Scientist: The target is a bacterial single-stranded DNA-binding protein: MLNITATGNLVADPEQNTVQTSQGNLEVTKMRLLVNKKKGQEEIVTALDCSIWGNKGNPAMAYLKKGDQVTIAGAGNINTFTKQNGEAGASIEVNVQEYSLPPKPKEVNWQSSPRVPETNELPF

The starting nanobody, numbered sequentially like the target, is: QVQLQESGGGLVQAGSSLRLACAATGSLSNIIMMGWYRQAPGKQRGMVAIITIRGTTNYADSVKGRFTISRDNAKNTVYLQMNSLKPEDTATYYCHATKLIIRGGFMSGDDYWGQGTQVTVSS

Structure prediction before any mutation:
């Protein structure tokens, strides 16, 4: 069993897709973390491809943005492939079980959030 | 602490439209997401559409282009406009809300569910 705990910064806003299963639609929230570490005079950047399954990813989808620092913990896997130039490539995949960021001091207010009209292309 | 009340379901013919509404009452602080899930007989409850506190939306692939989620903050109400309904859309539709919980630095959500409204689409 490979468990990964890491702190890094988001490359982009999290994205959420659905996967159709025989039992119904299941949401998956994906985010890529960059973990920077100095090794002597070099800076080592490790990318983690994180997936959060089901509705527990909704806080990330709703709250996290590009550049945010996040700590994740979950089950890891290394996926290997051949790049277009013929070189070997690898990605570190994490099925996220827990994630965190520093607590914000203020309450989040749903009523002050942006309005989302029914559709922008049809007046009602 | 959050109470969700759905309305607008019914029996309609394929190709018809319906508009579901979900009114939220109670303690609405820290709600970061609302949305619609559905459950057909023999299936698990699955995501249909969500809208986040930042206004980002996400839809199941099977409803993209046909369903639209919207929000009226003055009424604390989220809507699902369902156009071009198909028999496959037949399900109990549940309103869902997530409150953000931060404990010891960890993010999680409390999930709140409505009681559901039936949508039946006949062929």
């Amino acid at each position: 069993m490979l468990n990964i705990t890491a702190t890094g910064n988001l490359v982009a806003d999290p994205e959420q897709n659905t996967v159709q299963t025989s039992q119904g639609n299941l949401e998956v929230t994906k985010m890529r973390l960059l973990v920077n570490k100095k090794k002597g005079q070099e800076e080592i950047v490790t990318a983690l491809d994180c997936s959060i399954w089901g509705n527990k990813g909704n806080p990330a989808m709703a709250y996290l943005k590009k550049g945010d620092q996040v700590t994740i913990a979950g089950a890891g896997n290394i996926n290997t492939f051949t790049k277009q130039n013929g070189e070997a490539g690898a990605s570190i995949e994490v099925n996220v079980q827990e994630y965190s960021l520093p607590p914000k001091p203020k309450e989040v207010n749903w009523q002050s959030s942006p309005r989302v009209p029914e559709t922008n292309e049809l007046p009602f | 602490q959050v109470q969700l009340q759905e309305s607008g379901g019914g029996l309609v013919q394929a190709g018809s439209s319906l508009r579901l509404a979900c009114a939220a009452t109670g303690s609405l602080s820290n709600i970061i997401m609302m949305g619609w899930y559905r459950q057909a007989p023999g299936k698990q409850r699955g995501m249909v559409a969500i809208i986040t506190i930042r206004g980002t939306t996400n839809y199941a692939d099977s409803v993209k282009g046909r369903f639209t989620i919207s929000r009226d903050n003055a009424k604390n109400t989220v809507y699902l406009q369902m156009n071009s309904l198909k028999p496959e859309d037949t399900a109990t539709y549940y309103c869902h809300a997530t409150k953000l919980i931060i404990r010891g630095g960890f993010m999680s959500g409390d999930d709140y569910w409505g009681q559901g409204t039936q949508v039946t689409v006949s062929s």

All structures and binding outcomes here are computed rather than measured.

What happens to the binder with Ile51Leu + Leu100Ile + Phe106His?

Colleague: Computed binding stays about the same, so the starting design is kept. In CDR2, Leu51 retains the contact with target Val116 and adds Trp110. In CDR3, His106 adds a hydrogen bond to target Ser100, but Ile100 loses leucine's packing against target Tyr63. The gains and losses may cancel.

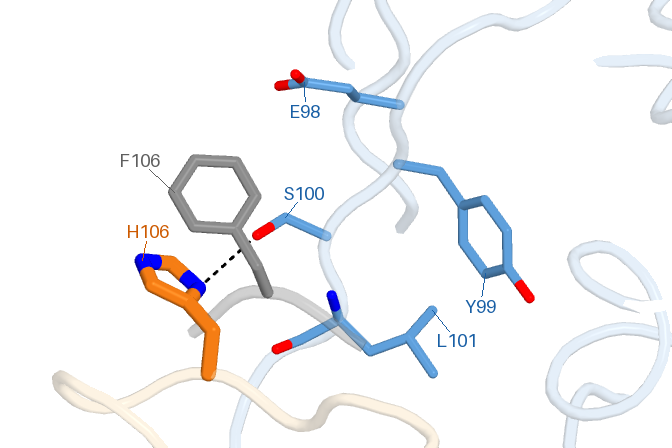
Phe106His is shown with the old side chain in gray, the new one in orange and target Glu98, Tyr99, Ser100 and Leu101 in blue. Here and below, any dashes link polar atoms that lie close in one sampled model; the text goes by what most predictions agree on, which may be fewer bonds.

Scientist: What about Thr52Ser + Thr98Ile?

Colleague: This mutant is expected to be a weaker binder and is dropped. Thr52 in CDR2 rests against target Met61 and Ala62, while Thr98 in CDR3 grazes Asn58 and Pro59 in the same helical stretch of the target. Serine lacks a methyl group that may help packing, but the mutant cannot be placed reliably, so neither substitution can be singled out.

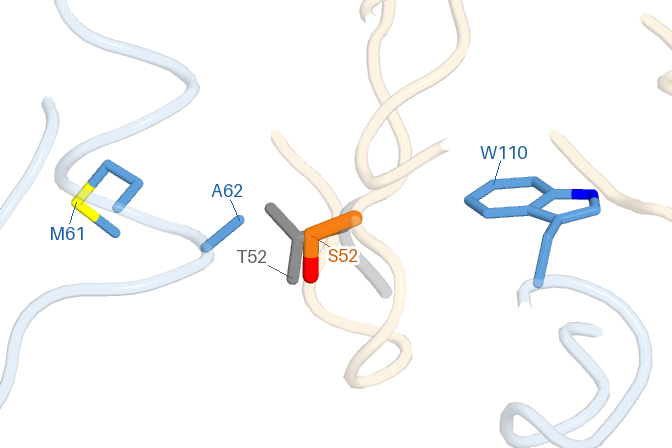
Thr52Ser is shown with target Met61, Ala62 and Trp110.

Scientist: And Arg54Lys + Thr98Asp + Asp110Thr?

Colleague: Computed binding goes down. Arg54 in CDR2 hydrogen-bonds to the backbone of target Ala62 and Tyr63, despite the nearby positive charge of target Lys65. Lysine may not reproduce the bonds of arginine's branched tip, though the mutant's pose is uncertain. In CDR3, Asp98 adds charge near the target helix, and Asp110 has no consistent contact to lose.

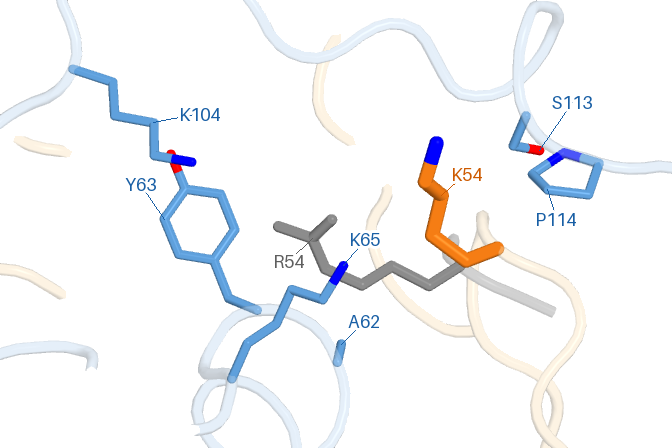
Arg54Lys is laid onto the earlier design's pose, with target Ala62, Tyr63 and Lys65.

Scientist: How does Ile53Val + Thr98Asp + Gly105Glu fare?

Colleague: It is predicted to weaken binding. Ile53 in CDR2 lies against Val108 and Trp110 in a target loop, and valine offers less hydrophobic surface. The other substitutions put acids at lightly contacting CDR3 positions, where shedding water could be costly. Without a reliable pose, these remain possibilities.

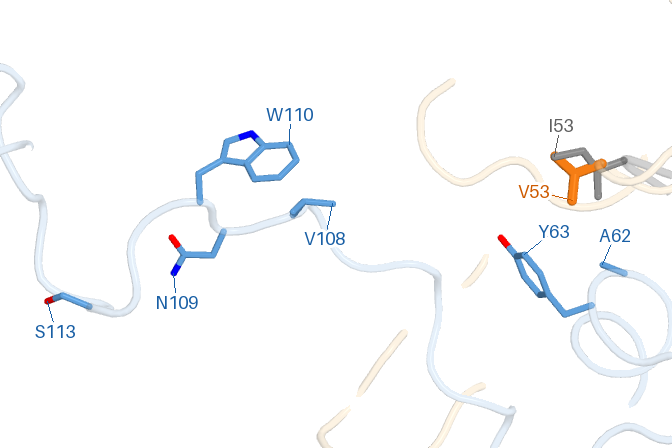
Ile53Val is shown with target Ala62, Tyr63, Val108 and Trp110.

Scientist: What does Thr52Glu + Gly55Thr do?

Colleague: The pair is predicted to be damaging, and its contacts are unresolved. Glutamate brings a long, charged side chain to where Thr52 meets the target's nonpolar Met61 and Ala62, a plausible mismatch. Gly55 only brushes target Val116, but replacing it could restrict the CDR2 backbone.

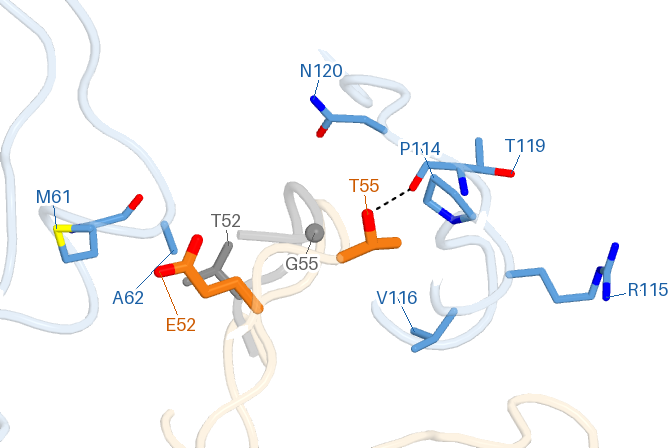
Thr52Glu + Gly55Thr is shown with target Met61, Ala62 and Val116.

Scientist: And Ile32Pro + Ser108Gly + Asp111Asn?

Colleague: Computed binding goes down, leaving the start as the best design so far. There, Ile32 in CDR1 sits against target Pro59 and Ala62. In CDR3, Ser108 grazes target Pro59 and Asp111 hydrogen-bonds to target Asn55. Proline might distort one loop and glycine loosen the other, but there is no dependable pose to show it.

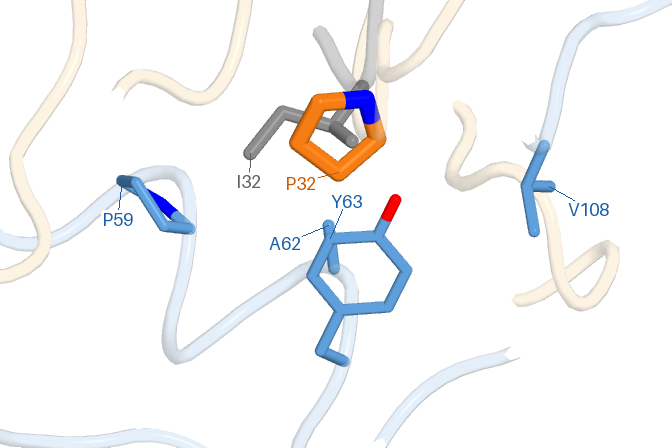
Ile32Pro is shown with target Pro59, Ala62, Tyr63 and Val108.

Scientist: What about Ile53Tyr?

Colleague: It is predicted to strengthen binding and becomes the best design so far. Tyr53 keeps isoleucine's contacts with target Val108 and Trp110, and its backbone gains a hydrogen bond to target Ser113. Binder Ile32 now also reaches target Val108, although binder Asn73 loses its packing against target Gln111. The broad aromatic ring probably fills this hydrophobic site more fully.

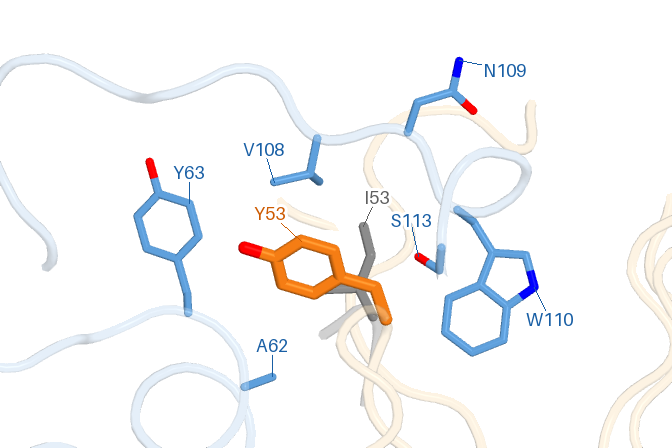
Ile53Tyr is shown with target Val108, Trp110 and Ser113.

Scientist: With Tyr53 in place, what does Thr52Gly + Asn58Tyr + Tyr59Trp do?

Colleague: This mutant is expected to be a much weaker binder. Glycine removes the side chain that meets target Met61 and Ala62. Binder Asn58, which hydrogen-bonds to target Gln16, becomes a bulky ring, and binder Tyr59, in faint contact with target Thr18, grows too. Lost packing and crowding along CDR2 could both contribute, but the new arrangement is uncertain.

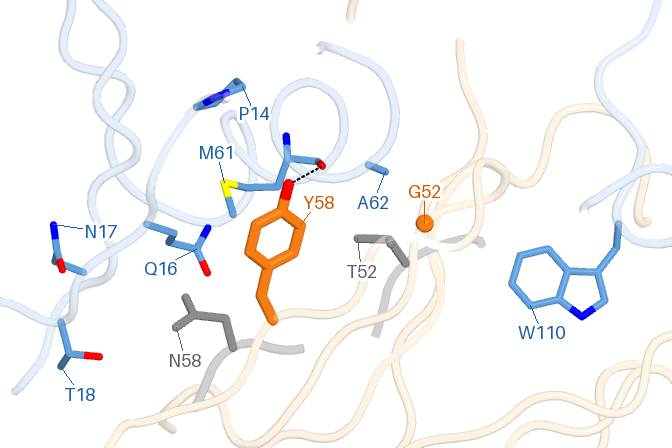
Thr52Gly + Asn58Tyr is shown with target Gln16, Thr18, Met61 and Ala62.

Scientist: How about Met33Leu + Arg54Val?

Colleague: Computed binding goes down sharply, and no reliable pose emerges. Met33 in CDR1 leans on target Asn58, where branched leucine may fit differently. Valine's side chain cannot replace arginine's hydrogen bonds to the backbone of target Ala62 and Tyr63. Both mutants lacking Arg54 fare worse, suggesting those bonds matter, although neither isolates it.

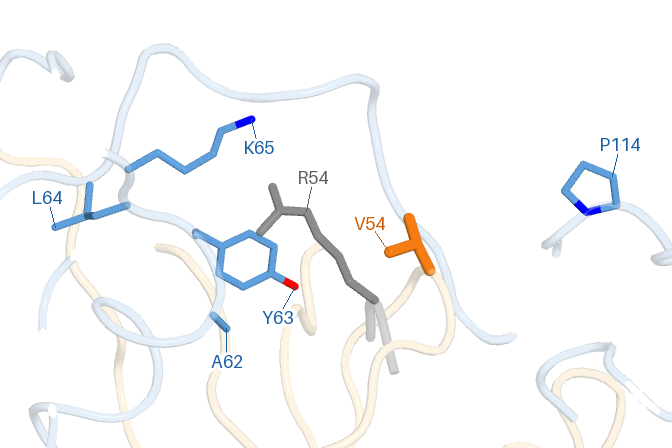
Arg54Val is shown with target Ala62, Tyr63 and Lys65.

Scientist: What does Gly109Thr do?

Colleague: It is predicted to weaken binding, so glycine stays. This CDR3 position goes from skimming target Pro59 to packing against it, so the contacts do not explain the result. The loop may need a backbone shape that glycine adopts more easily.

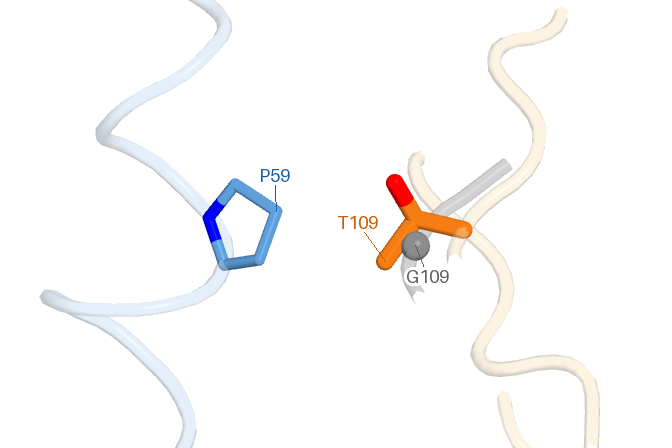
Gly109Thr is shown with target Pro59.

Scientist: And Ser29Asn?

Colleague: It is predicted to be tolerated, with no clear gain, and is not kept. In the best design so far, Ser29 in CDR1 has no stable contact, and asparagine only just reaches target Glu107 and Val108. That seems too marginal to matter alone.

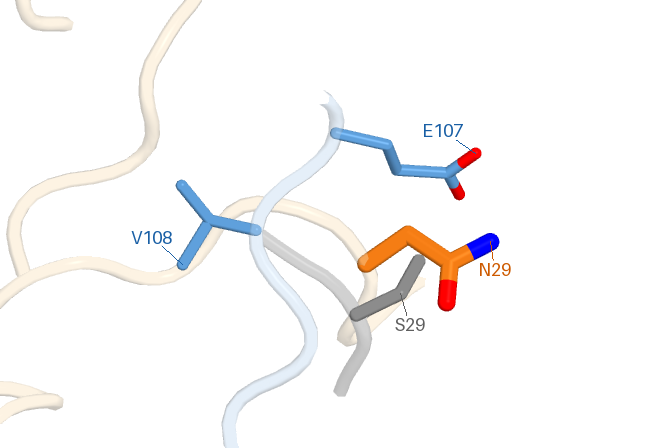
Ser29Asn is shown with target Glu107 and Val108.

Scientist: What about Ser29Asn + Ile32Val?

Colleague: Computed binding goes up, and both substitutions carry forward. Asn29 remains peripheral. Val32 keeps the contacts with target Ala62 and Val108 but gives up Pro59, while binder Met107 gains a backbone hydrogen bond with target Leu101. Since Ser29Asn alone changes little, the gain points to Ile32Val, by itself or in combination. A smaller side chain may let neighbouring loops settle better.

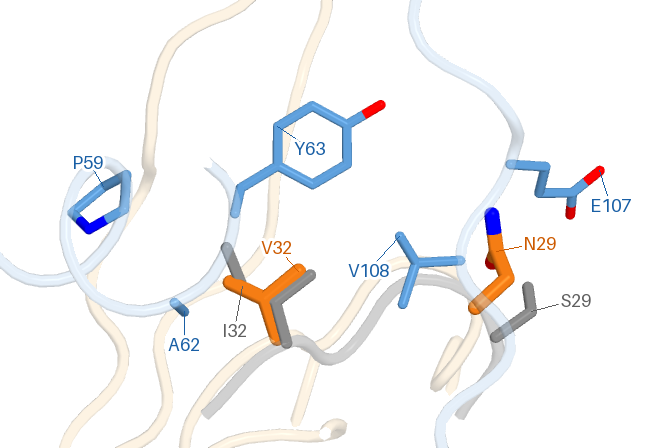
Ser29Asn + Ile32Val is shown with target Pro59, Ala62, Glu107 and Val108.

Scientist: How does Met33Thr + Phe106Trp + Asp111Asn fare?

Colleague: It is predicted to be advantageous and becomes the best design so far. Phe106 rests only on target Ser100, whereas the larger Trp106 spreads over Thr71, Glu98, Tyr99 and Ser100 on the target's strands. Thr33 keeps the contact with target Asn58, and position 111 still just grazes target Asn55. The wider coverage may outweigh losses such as binder Met107's bond to target Leu101, but the three substitutions are not separated.

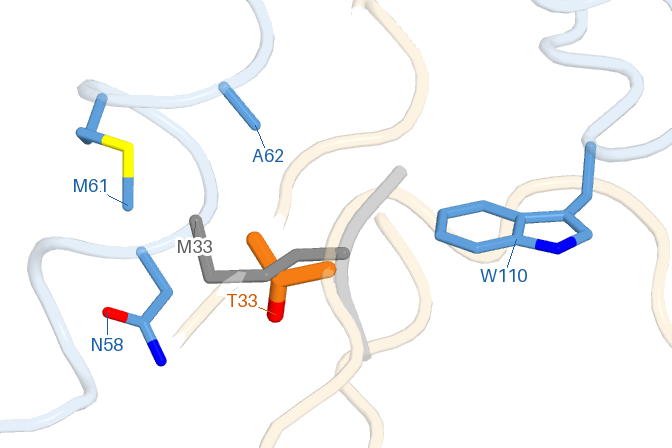
Met33Thr is shown with target Asn58, Met61, Ala62 and Trp110.

Scientist: And Ile31Val + Ile51Tyr + Thr98His?

Colleague: This is expected to be a stronger binder, and all three are kept. Val31 in CDR1 preserves the contact with target Trp110. Tyr51 leaves target Val116 and only brushes Trp110, while His98 holds target Pro59 but loses target Asn58. Those contacts do not explain the gain. It may be indirect, since binder Leu28 now meets target Trp110 and Gln111, and binder Val32 reaches target Pro59.

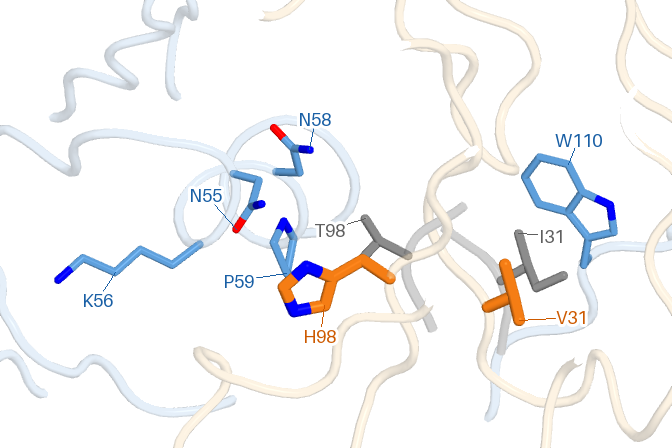
Ile31Val + Thr98His is shown with target Asn58, Pro59 and Trp110.

Scientist: What happens with Tyr53Ile + Trp106Phe?

Colleague: Computed binding goes down, so neither is kept. Ile53 still touches target Val108 and Trp110 but loses tyrosine's reach to Ala62 and Tyr63. Phe106 retains only target Glu98 from tryptophan's broad patch. This fits a preference for large aromatic side chains at both sites, though only position 53 has support from a single substitution.

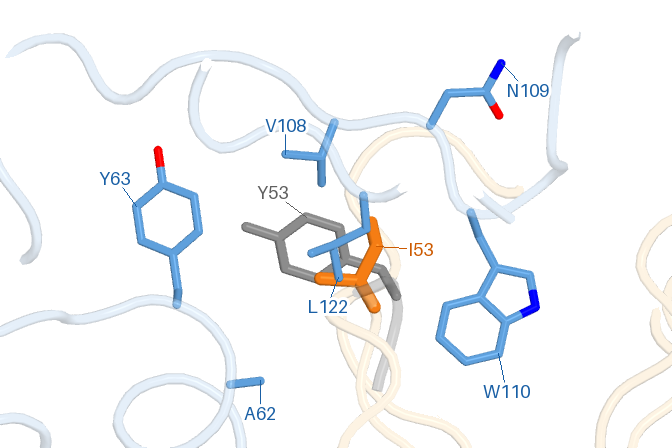
Tyr53Ile is shown with target Ala62, Tyr63, Val108 and Trp110.

Scientist: Which design is best overall?

Colleague: It carries Ser29Asn + Ile31Val + Ile32Val + Met33Thr + Ile51Tyr + Ile53Tyr + Thr98His + Phe106Trp + Asp111Asn. Its interface is modelled with confidence, and it is expected to be a much stronger binder than the start: QVQLQESGGGLVQAGSSLRLACAATGSLNNVVTMGWYRQAPGKQRGMVAIYTYRGTTNYADSVKGRFTISRDNAKNTVYLQMNSLKPEDTATYYCHAHKLIIRGGWMSGDNYWGQGTQVTVSS

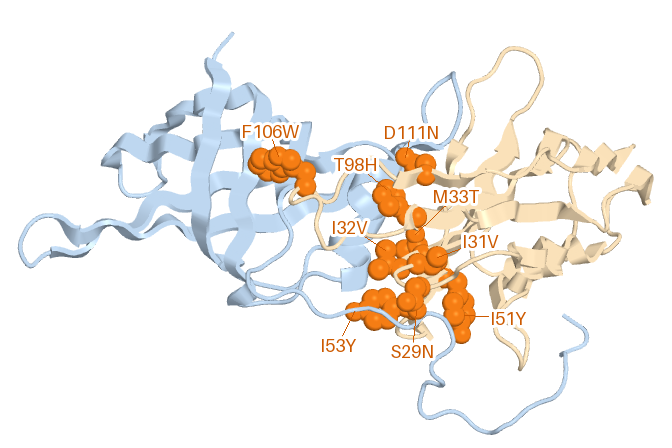
The final complex is shown with the target in pale blue, the binder in pale orange and side chains that differ from the start as orange spheres.

Scientist: So what does this target want from a binder?

Colleague: The predictions favor tyrosine at binder position 53, bridging the target's helical Ala62 and Tyr63 and its loop residues Val108 and Trp110. They also appear to favor tryptophan at 106, lying across the target's strands. Compact hydrophobic side chains suit binder positions 31 and 32, threonine suits 52, and arginine at 54 supplies hydrogen bonds to the target backbone.

Unchanged residues also carry the modelled interface. Binder Met107 nestles against target Pro59, Tyr63 and Leu101 and pairs its backbone with target Tyr99. Binder Asn58 bonds to target Gln16, and framework Tyr37, Gln44 and Met47 bond to target Glu27, Gln23 and Asn25, respectively.

The predictions disfavor threonine in place of binder Gly109. They also argue against replacing Thr52 or Arg54, or introducing proline at 32 or aspartate at 98, though those warnings rest on mutants with several substitutions.